The nanobody covers a patch of strands and loops on the molybdopterin converting factor small subunit from Nevskiaceae, where nonpolar side chains lie among charged ones. Its three binding loops (CDRs) and its framework all touch this surface. Every structure and binding effect described here is computed, and none has been checked by experiment.

Target sequence: MKITFAFYGGLTRRCQEDPLTLNLPDDAATLGDAIAVLGERFPDAAEALGRAACAVGDQIMSRRNSALEDGMTVALLPPVAGG

Starting nanobody, the initial lead: QVQLQESGGGLVQAGGSLTLSCAVSGLSISSAAMGWFRQAPGKEREFVAAINRSGSNTYYTDSVKGRFTISRDNAKNTVFLQMNSLKPEDTAVYYCAALRLTPGTRDTRRPYELYWGQGTQVTVSS

The two are predicted to dock like this:
Amino acid sequence: MKITFAFYGGLTRRCQEDPLTLNLPDDAATLGDAIAVLGERFPDAAEALGRAACAVGDQIMSRRNSALEDGMTVALLPPVAGG
Amino acid sequence: QVQLQESGGGLVQAGGSLTLSCAVSGLSISSAAMGWFRQAPGKEREFVAAINRSGSNTYYTDSVKGRFTISRDNAKNTVFLQMNSLKPEDTAVYYCAALRLTPGTRDTRRPYELYWGQGTQVTVSS
Repeated sequence: MKITFAFYGGLTRRCQEDPLTLNLPDDAATLGDAIAVLGERFPDAAEALGRAACAVGDQIMSRRNSALEDGMTVALLPPVAGG
Repeated sequence: QVQLQESGGGLVQAGGSLTLSCAVSGLSISSAAMGWFRQAPGKEREFVAAINRSGSNTYYTDSVKGRFTISRDNAKNTVFLQMNSLKPEDTAVYYCAALRLTPGTRDTRRPYELYWGQGTQVTVSS
């Protein structure tokens, strides 16, 4: 499953591959699973990623238990504005 | 240029109510998802509430569910946060946010435009 992440605010400095496209494991089913994979890739950002709002389509806050769809783009909006 | 301006903050006793407003200029909110965030002293800014472009979906952080209501008035280009049953833990600066899909752009690296307000202080005394 191919997912693209766009990082906003302070996450752009912590996650230097922006946007980042990942092929997630076959058992990744939710936005929460996708964010966990990001936290493994960027351990220093894992706590901030866990608190970030996930925007998909026109929803500023998609639930972490939301289903993943192939080709989805997820915007990560940290709680602290980067500038 | 896009500007978001919050108002309606103030000092209120626990159990009281406030209504926050966010007046937007330079952008029609009918094209944006709108949200409220807050930042308490010594803490990171946290998500509070959101409403999609149509108003059909709302989401609230668990600590405010049942007490806060987000709404939008597209004719006034304004988003609201009704805060009831306020607690001292709700004390924070409240920020309005607008998230717009970048229309017609070929740059998929930045699919959204994110705008913030300047904040309004809410203080809840015990």

Residues are numbered sequentially along each chain, not by an antibody scheme. Each step mutates the current lead and is compared with it.

Tyr112Leu, in CDR3, underperforms in silico. The tyrosine rests against target Tyr8, Gly57 and Ala75 and hydrogen bonds to Tyr8 and the Gly57 backbone. The variant cannot be placed reliably, perhaps because leucine offers neither the ring nor the hydroxyl.

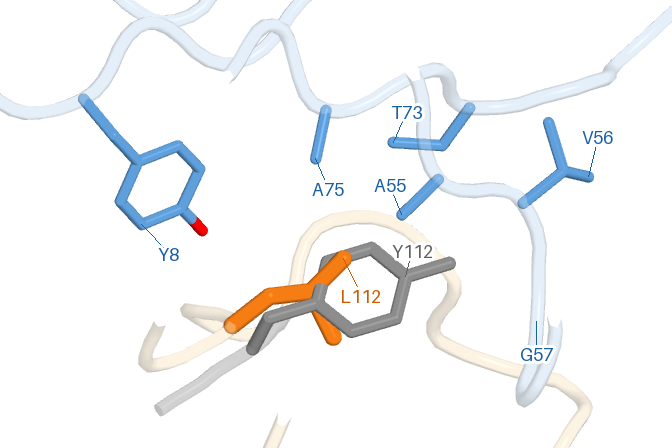
Tyr112Leu near target Tyr8, Gly57 and Ala75, with the old side chain gray, the new one orange and target residues blue. The close-ups each come from a single predicted structure, whose polar contacts are dashed; the text follows the consensus of the predictions, so the two can differ.

Ala33Lys, in CDR1, is predicted to bind worse. Alanine fits against target Asp58 and Ile60, whereas lysine yields no dependable pose. Despite the nearby acid, a long side chain probably lacks room.

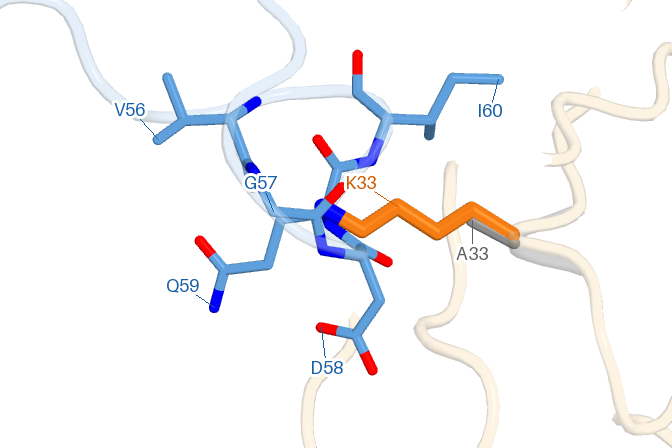
Ala33Lys overlaid on the earlier pose, near target Asp58 and Ile60.

Leu99Ala, in CDR3, brings a predicted loss. Leucine meets target Ile60, and shortening it leaves the binding mode uncertain. A methyl group is likely too small to sustain this hydrophobic contact.

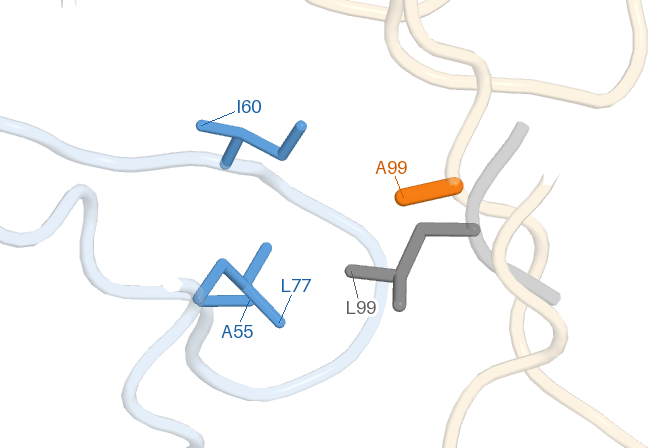
Leu99Ala beside target Ala55, Ile60 and Leu77.

Tyr59Asp, in CDR2, outperforms the current lead in silico and is carried forward. Tyrosine only grazes target Met61. Aspartate packs against it, hydrogen bonds to the target's Ser62 backbone and forms a salt bridge with target Arg63, a charge pairing that plausibly drives the gain. Nanobody Phe47 and Asn57 also pick up contacts with target Ala53 and Gln59, respectively.

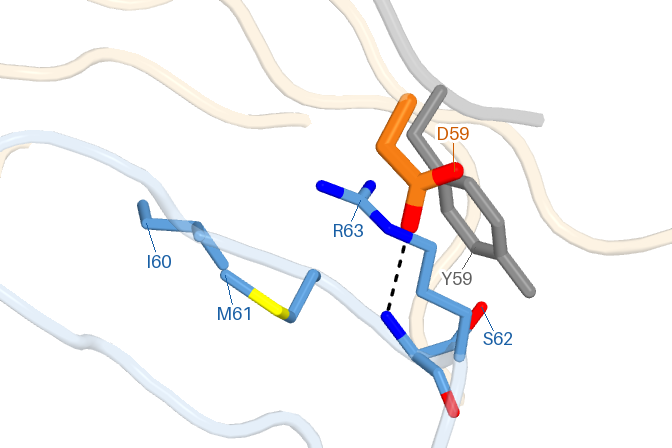
Tyr59Asp beside target Met61, Ser62 and Arg63.

Leu99Tyr produces a large predicted loss. The leucine contact with target Ile60 gives way to an unresolved binding mode. Taken with the alanine result, this suggests a site that needs a medium-sized nonpolar side chain.

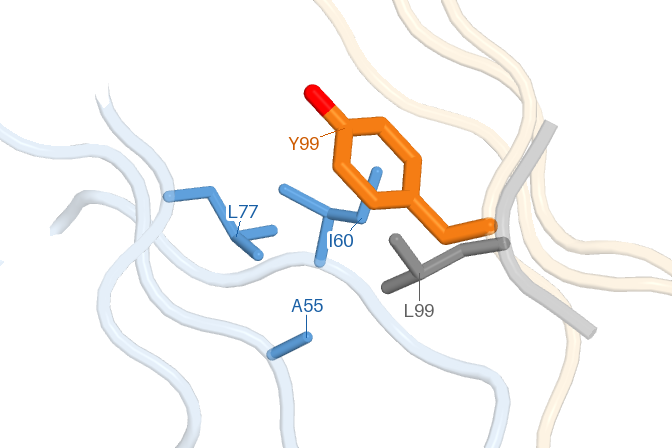
Leu99Tyr with target Ala55, Ile60 and Leu77.

With Asn57Leu, in CDR2, the nanobody is predicted to bind worse. Both residues touch target Gln59, but leucine lacks an amide to suit that polar neighbor. Farther away, framework Glu44 loses target Val80, and framework Arg45 loses a backbone hydrogen bond to target Pro79.

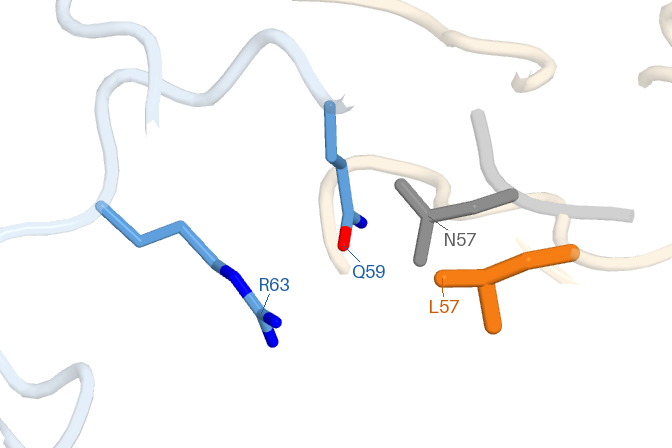
Asn57Leu near target Gln59 and Arg63.

Leu101Tyr, in CDR3, underperforms in silico. The contact with target Gly57 survives, and nanobody Arg45 and Tyr112 gain interactions. However, nanobody Arg53 loses a backbone hydrogen bond to target Asp58, while nanobody Asp59 and Pro111 lose packing. The ring may be nudging the interface out of alignment.

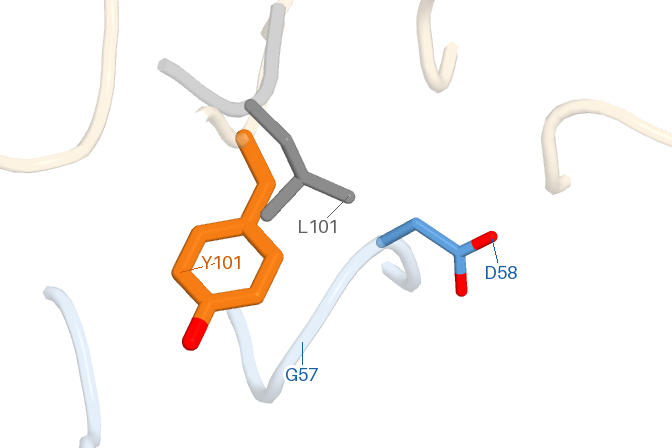
Leu101Tyr beside target Gly57 and Asp58.

Leu101Phe gives a predicted loss too. Phenylalanine only brushes target Gly57. Nanobody Trp116 gains a contact with target Val80, but the same Arg53 hydrogen bond disappears, along with framework contacts from Glu44 and Arg45. Since both aromatics fall short, ring shape is a likelier problem than the hydroxyl.

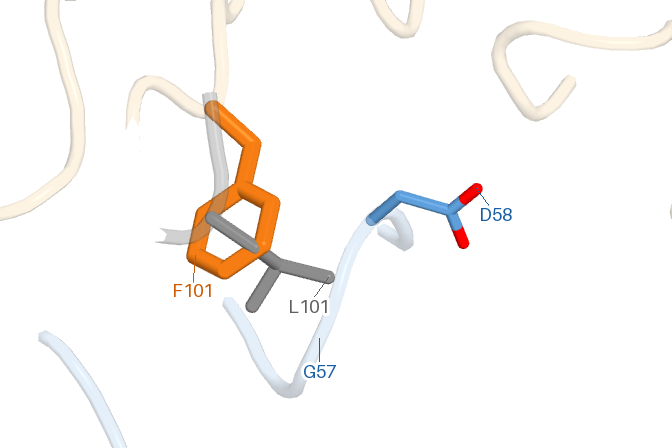
Leu101Phe beside target Gly57 and Asp58.

Asn57Gly is predicted to bind worse. Glycine gives up the contact with target Gln59, and nanobody Arg53 again loses its bond to target Asp58. As neither glycine nor leucine substitutes well, asparagine's polar side chain appears to matter.

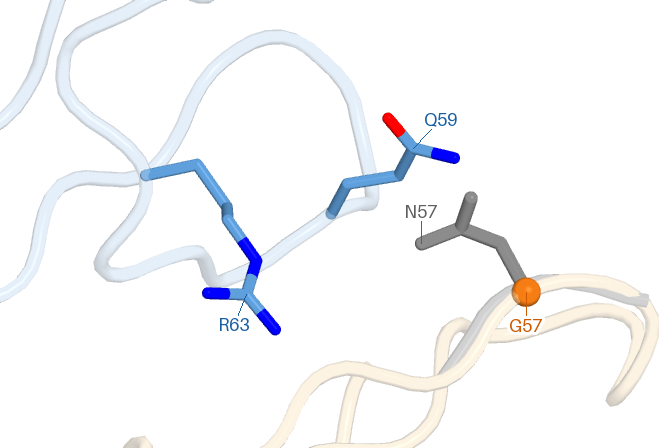
Asn57Gly near target Gln59 and Arg63.

Arg109Pro, in CDR3, yields a predicted gain and joins Tyr59Asp in the current lead. Arginine hydrogen bonds to the target's Asp18 backbone and touches target Pro19, while proline makes no lasting contact. Elsewhere, framework Phe37 gains packing on target Ile60 and Ser62, and framework Glu44 on target Arg51, as some contacts from nanobody Ala33, Glu44 and Arg45 lapse. The local contacts do not explain the gain, though proline may stiffen the loop in a useful shape.

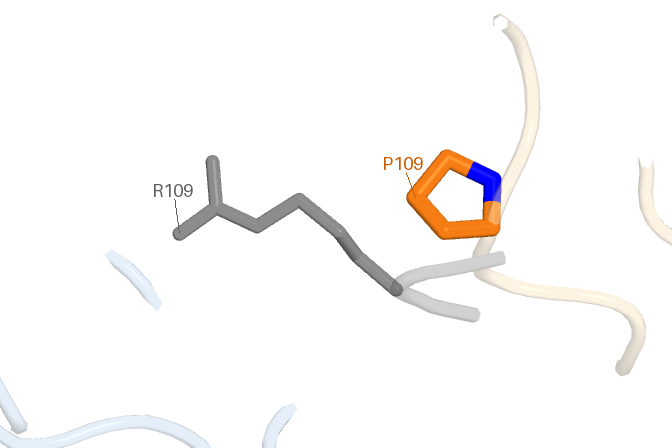
Arg109Pro with the old binder overlaid on the new pose and no target residue near enough to draw.

Ala50Asn, in CDR2, underperforms by a wide margin in silico. Alanine lies against target Ile60, and the variant finds no convincing placement. Pressing a larger, polar group onto this nonpolar residue is probably costly.

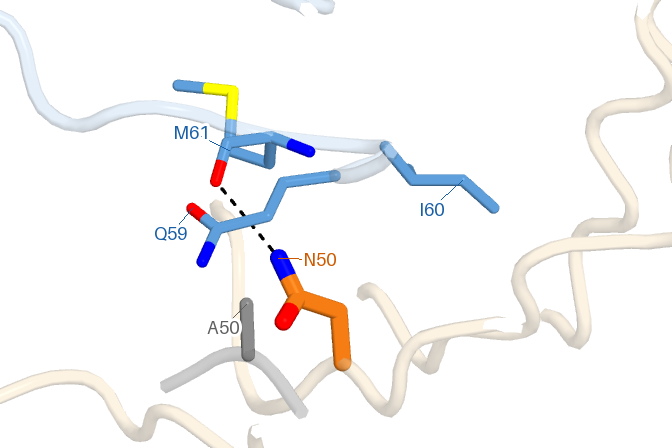
Ala50Asn beside target Gln59, Ile60 and Met61.

Ala50Trp is predicted to bind far worse. Tryptophan is much more hydrophobic than asparagine, yet replacing the alanine next to target Ile60 again leaves no trustworthy pose. Limited space would account for both results.

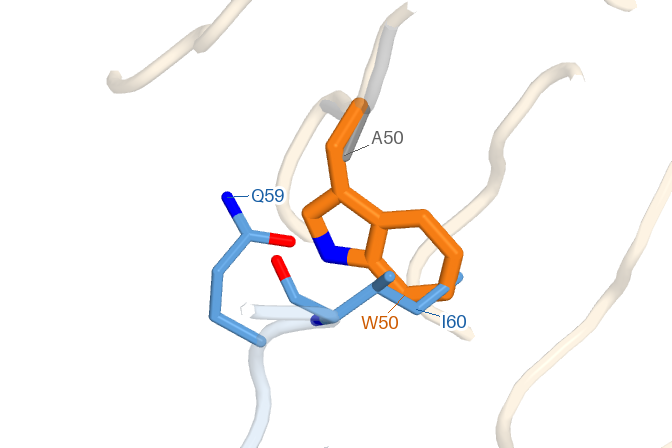
Ala50Trp overlaid on the earlier pose, near target Gln59 and Ile60.

For Asp59Trp, the result is a large predicted loss. The acid that pairs with target Arg63 is removed, and the complex becomes uncertain. Both aromatics seen here trail aspartate, suggesting that charge is worth more than bulk.

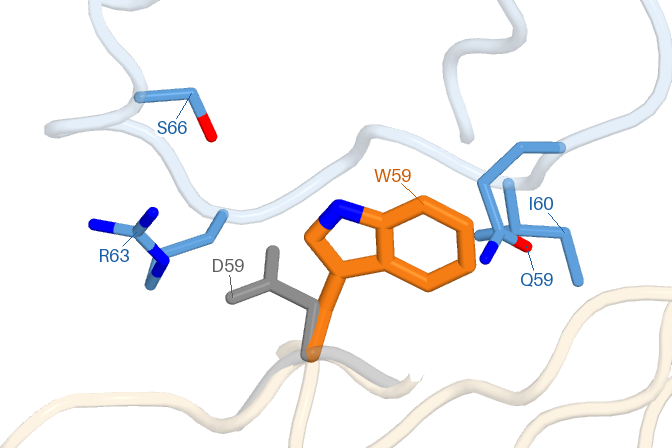
Asp59Trp overlaid on the earlier pose, near target Ile60, Arg63 and Ser66.

Tyr112Trp underperforms heavily in silico. Tyrosine now nestles among target Tyr8, Ala55, Gly57 and Ala75, still bonding to the Gly57 backbone, whereas tryptophan cannot be docked with confidence. Aromaticity alone seems insufficient, and the site probably selects for tyrosine's size and hydroxyl.

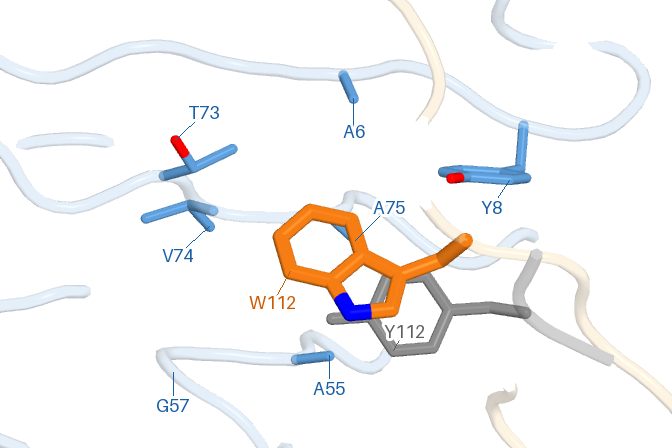
Tyr112Trp among target Tyr8, Ala55, Gly57 and Ala75.

Asn52Lys, in CDR2, leaves predicted binding about the same and is not retained. Lysine keeps asparagine's packing on target Gln59 and adds a hydrogen bond to it, while nanobody Ala33 gains and Phe37 loses contact with target Ile60. An added hydrogen bond need not help, since polar groups must give up water to form it.

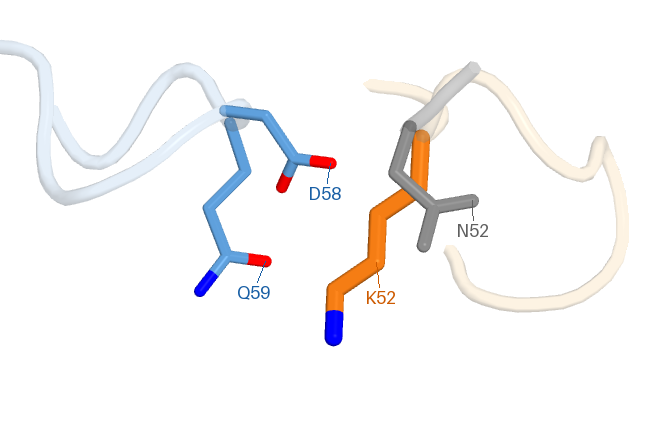
Asn52Lys beside target Asp58 and Gln59.

Leu99Tyr, tried now on the lead containing Pro109, is predicted to bind far worse. Here leucine touches both target Ala55 and Ile60, and tyrosine once more prevents a reliable pose. The apparent size limit persists in this background.

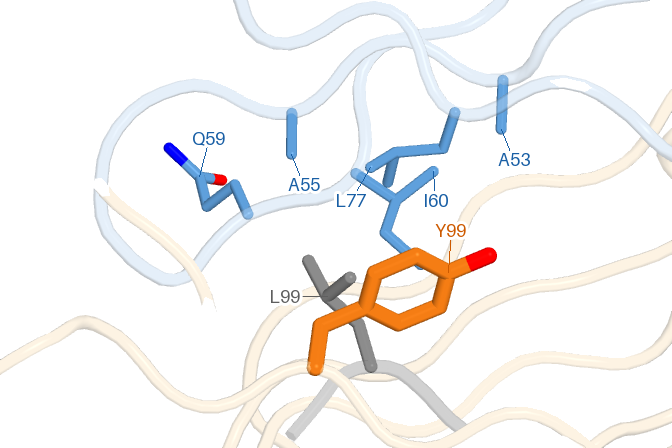
Leu99Tyr among target Ala55, Ile60 and Leu77.

Ala33Tyr causes a large predicted loss. Alanine sits against target Gln59 in the current lead, and the variant has no well-defined binding mode. Lysine and tyrosine differ in chemistry but are both large, which points to crowding.

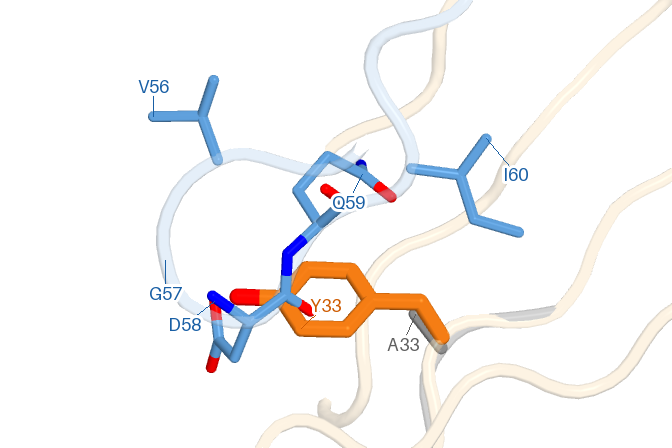
Ala33Tyr overlaid on the earlier pose, near target Asp58, Gln59 and Ile60.

Arg110Lys, in CDR3, outperforms the current lead in silico and is kept. Lysine preserves arginine's packing on target Tyr8 and salt bridge with target Asp18, and adds a hydrogen bond to the target's Phe7 backbone that arginine made in the starting design but has since lost. Nanobody Asn52 also regains contact with target Asp58. The compact amine may reach both of its polar partners more easily.

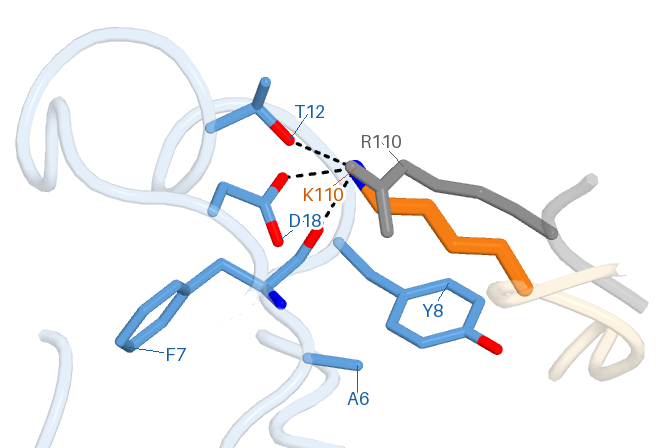
Arg110Lys beside target Phe7, Tyr8 and Asp18.

The best design overall is Tyr59Asp/Arg109Pro/Arg110Lys. It is predicted to bind far better than the starting nanobody, although confidence in its modeled interface is only moderate.

Final nanobody: QVQLQESGGGLVQAGGSLTLSCAVSGLSISSAAMGWFRQAPGKEREFVAAINRSGSNTDYTDSVKGRFTISRDNAKNTVFLQMNSLKPEDTAVYYCAALRLTPGTRDTPKPYELYWGQGTQVTVSS

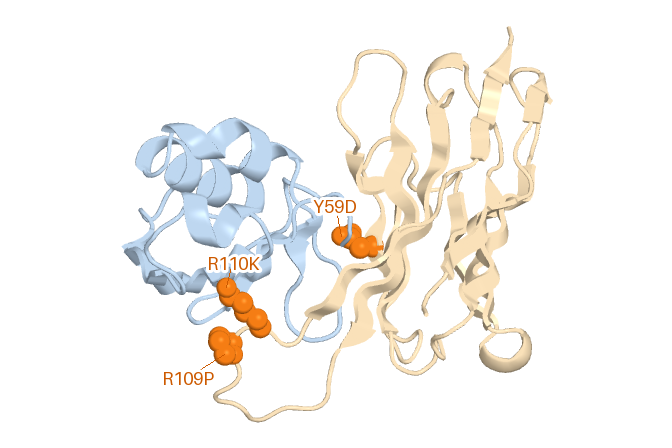
The final complex, with the target pale blue, the nanobody pale orange and side chains that differ from the start as orange spheres.

Against this target, the predictions favor a closely fitted nonpolar center. Target Ile60 is surrounded by nanobody Ala50, Leu99, Phe37 and Phe47, the last two never varied. Positions 33 and 50 do best with small alanine, positions 99 and 101 with leucine, and position 112 with a tyrosine that packs by target Tyr8 and bonds to the target's Gly57 backbone.

Around that center, the models favor matched polar partners: nanobody Asp59 for target Arg63, Lys110 for target Asp18 and the Phe7 backbone, and Asn57 for target Gln59. Position 52 accepts asparagine or lysine, and proline is preferred at 109 despite making no steady contact. The changes to avoid are enlarging the two alanines, shrinking Leu99, replacing Tyr112 or Asn57, and putting aromatic rings at nanobody positions 59, 99 or 101.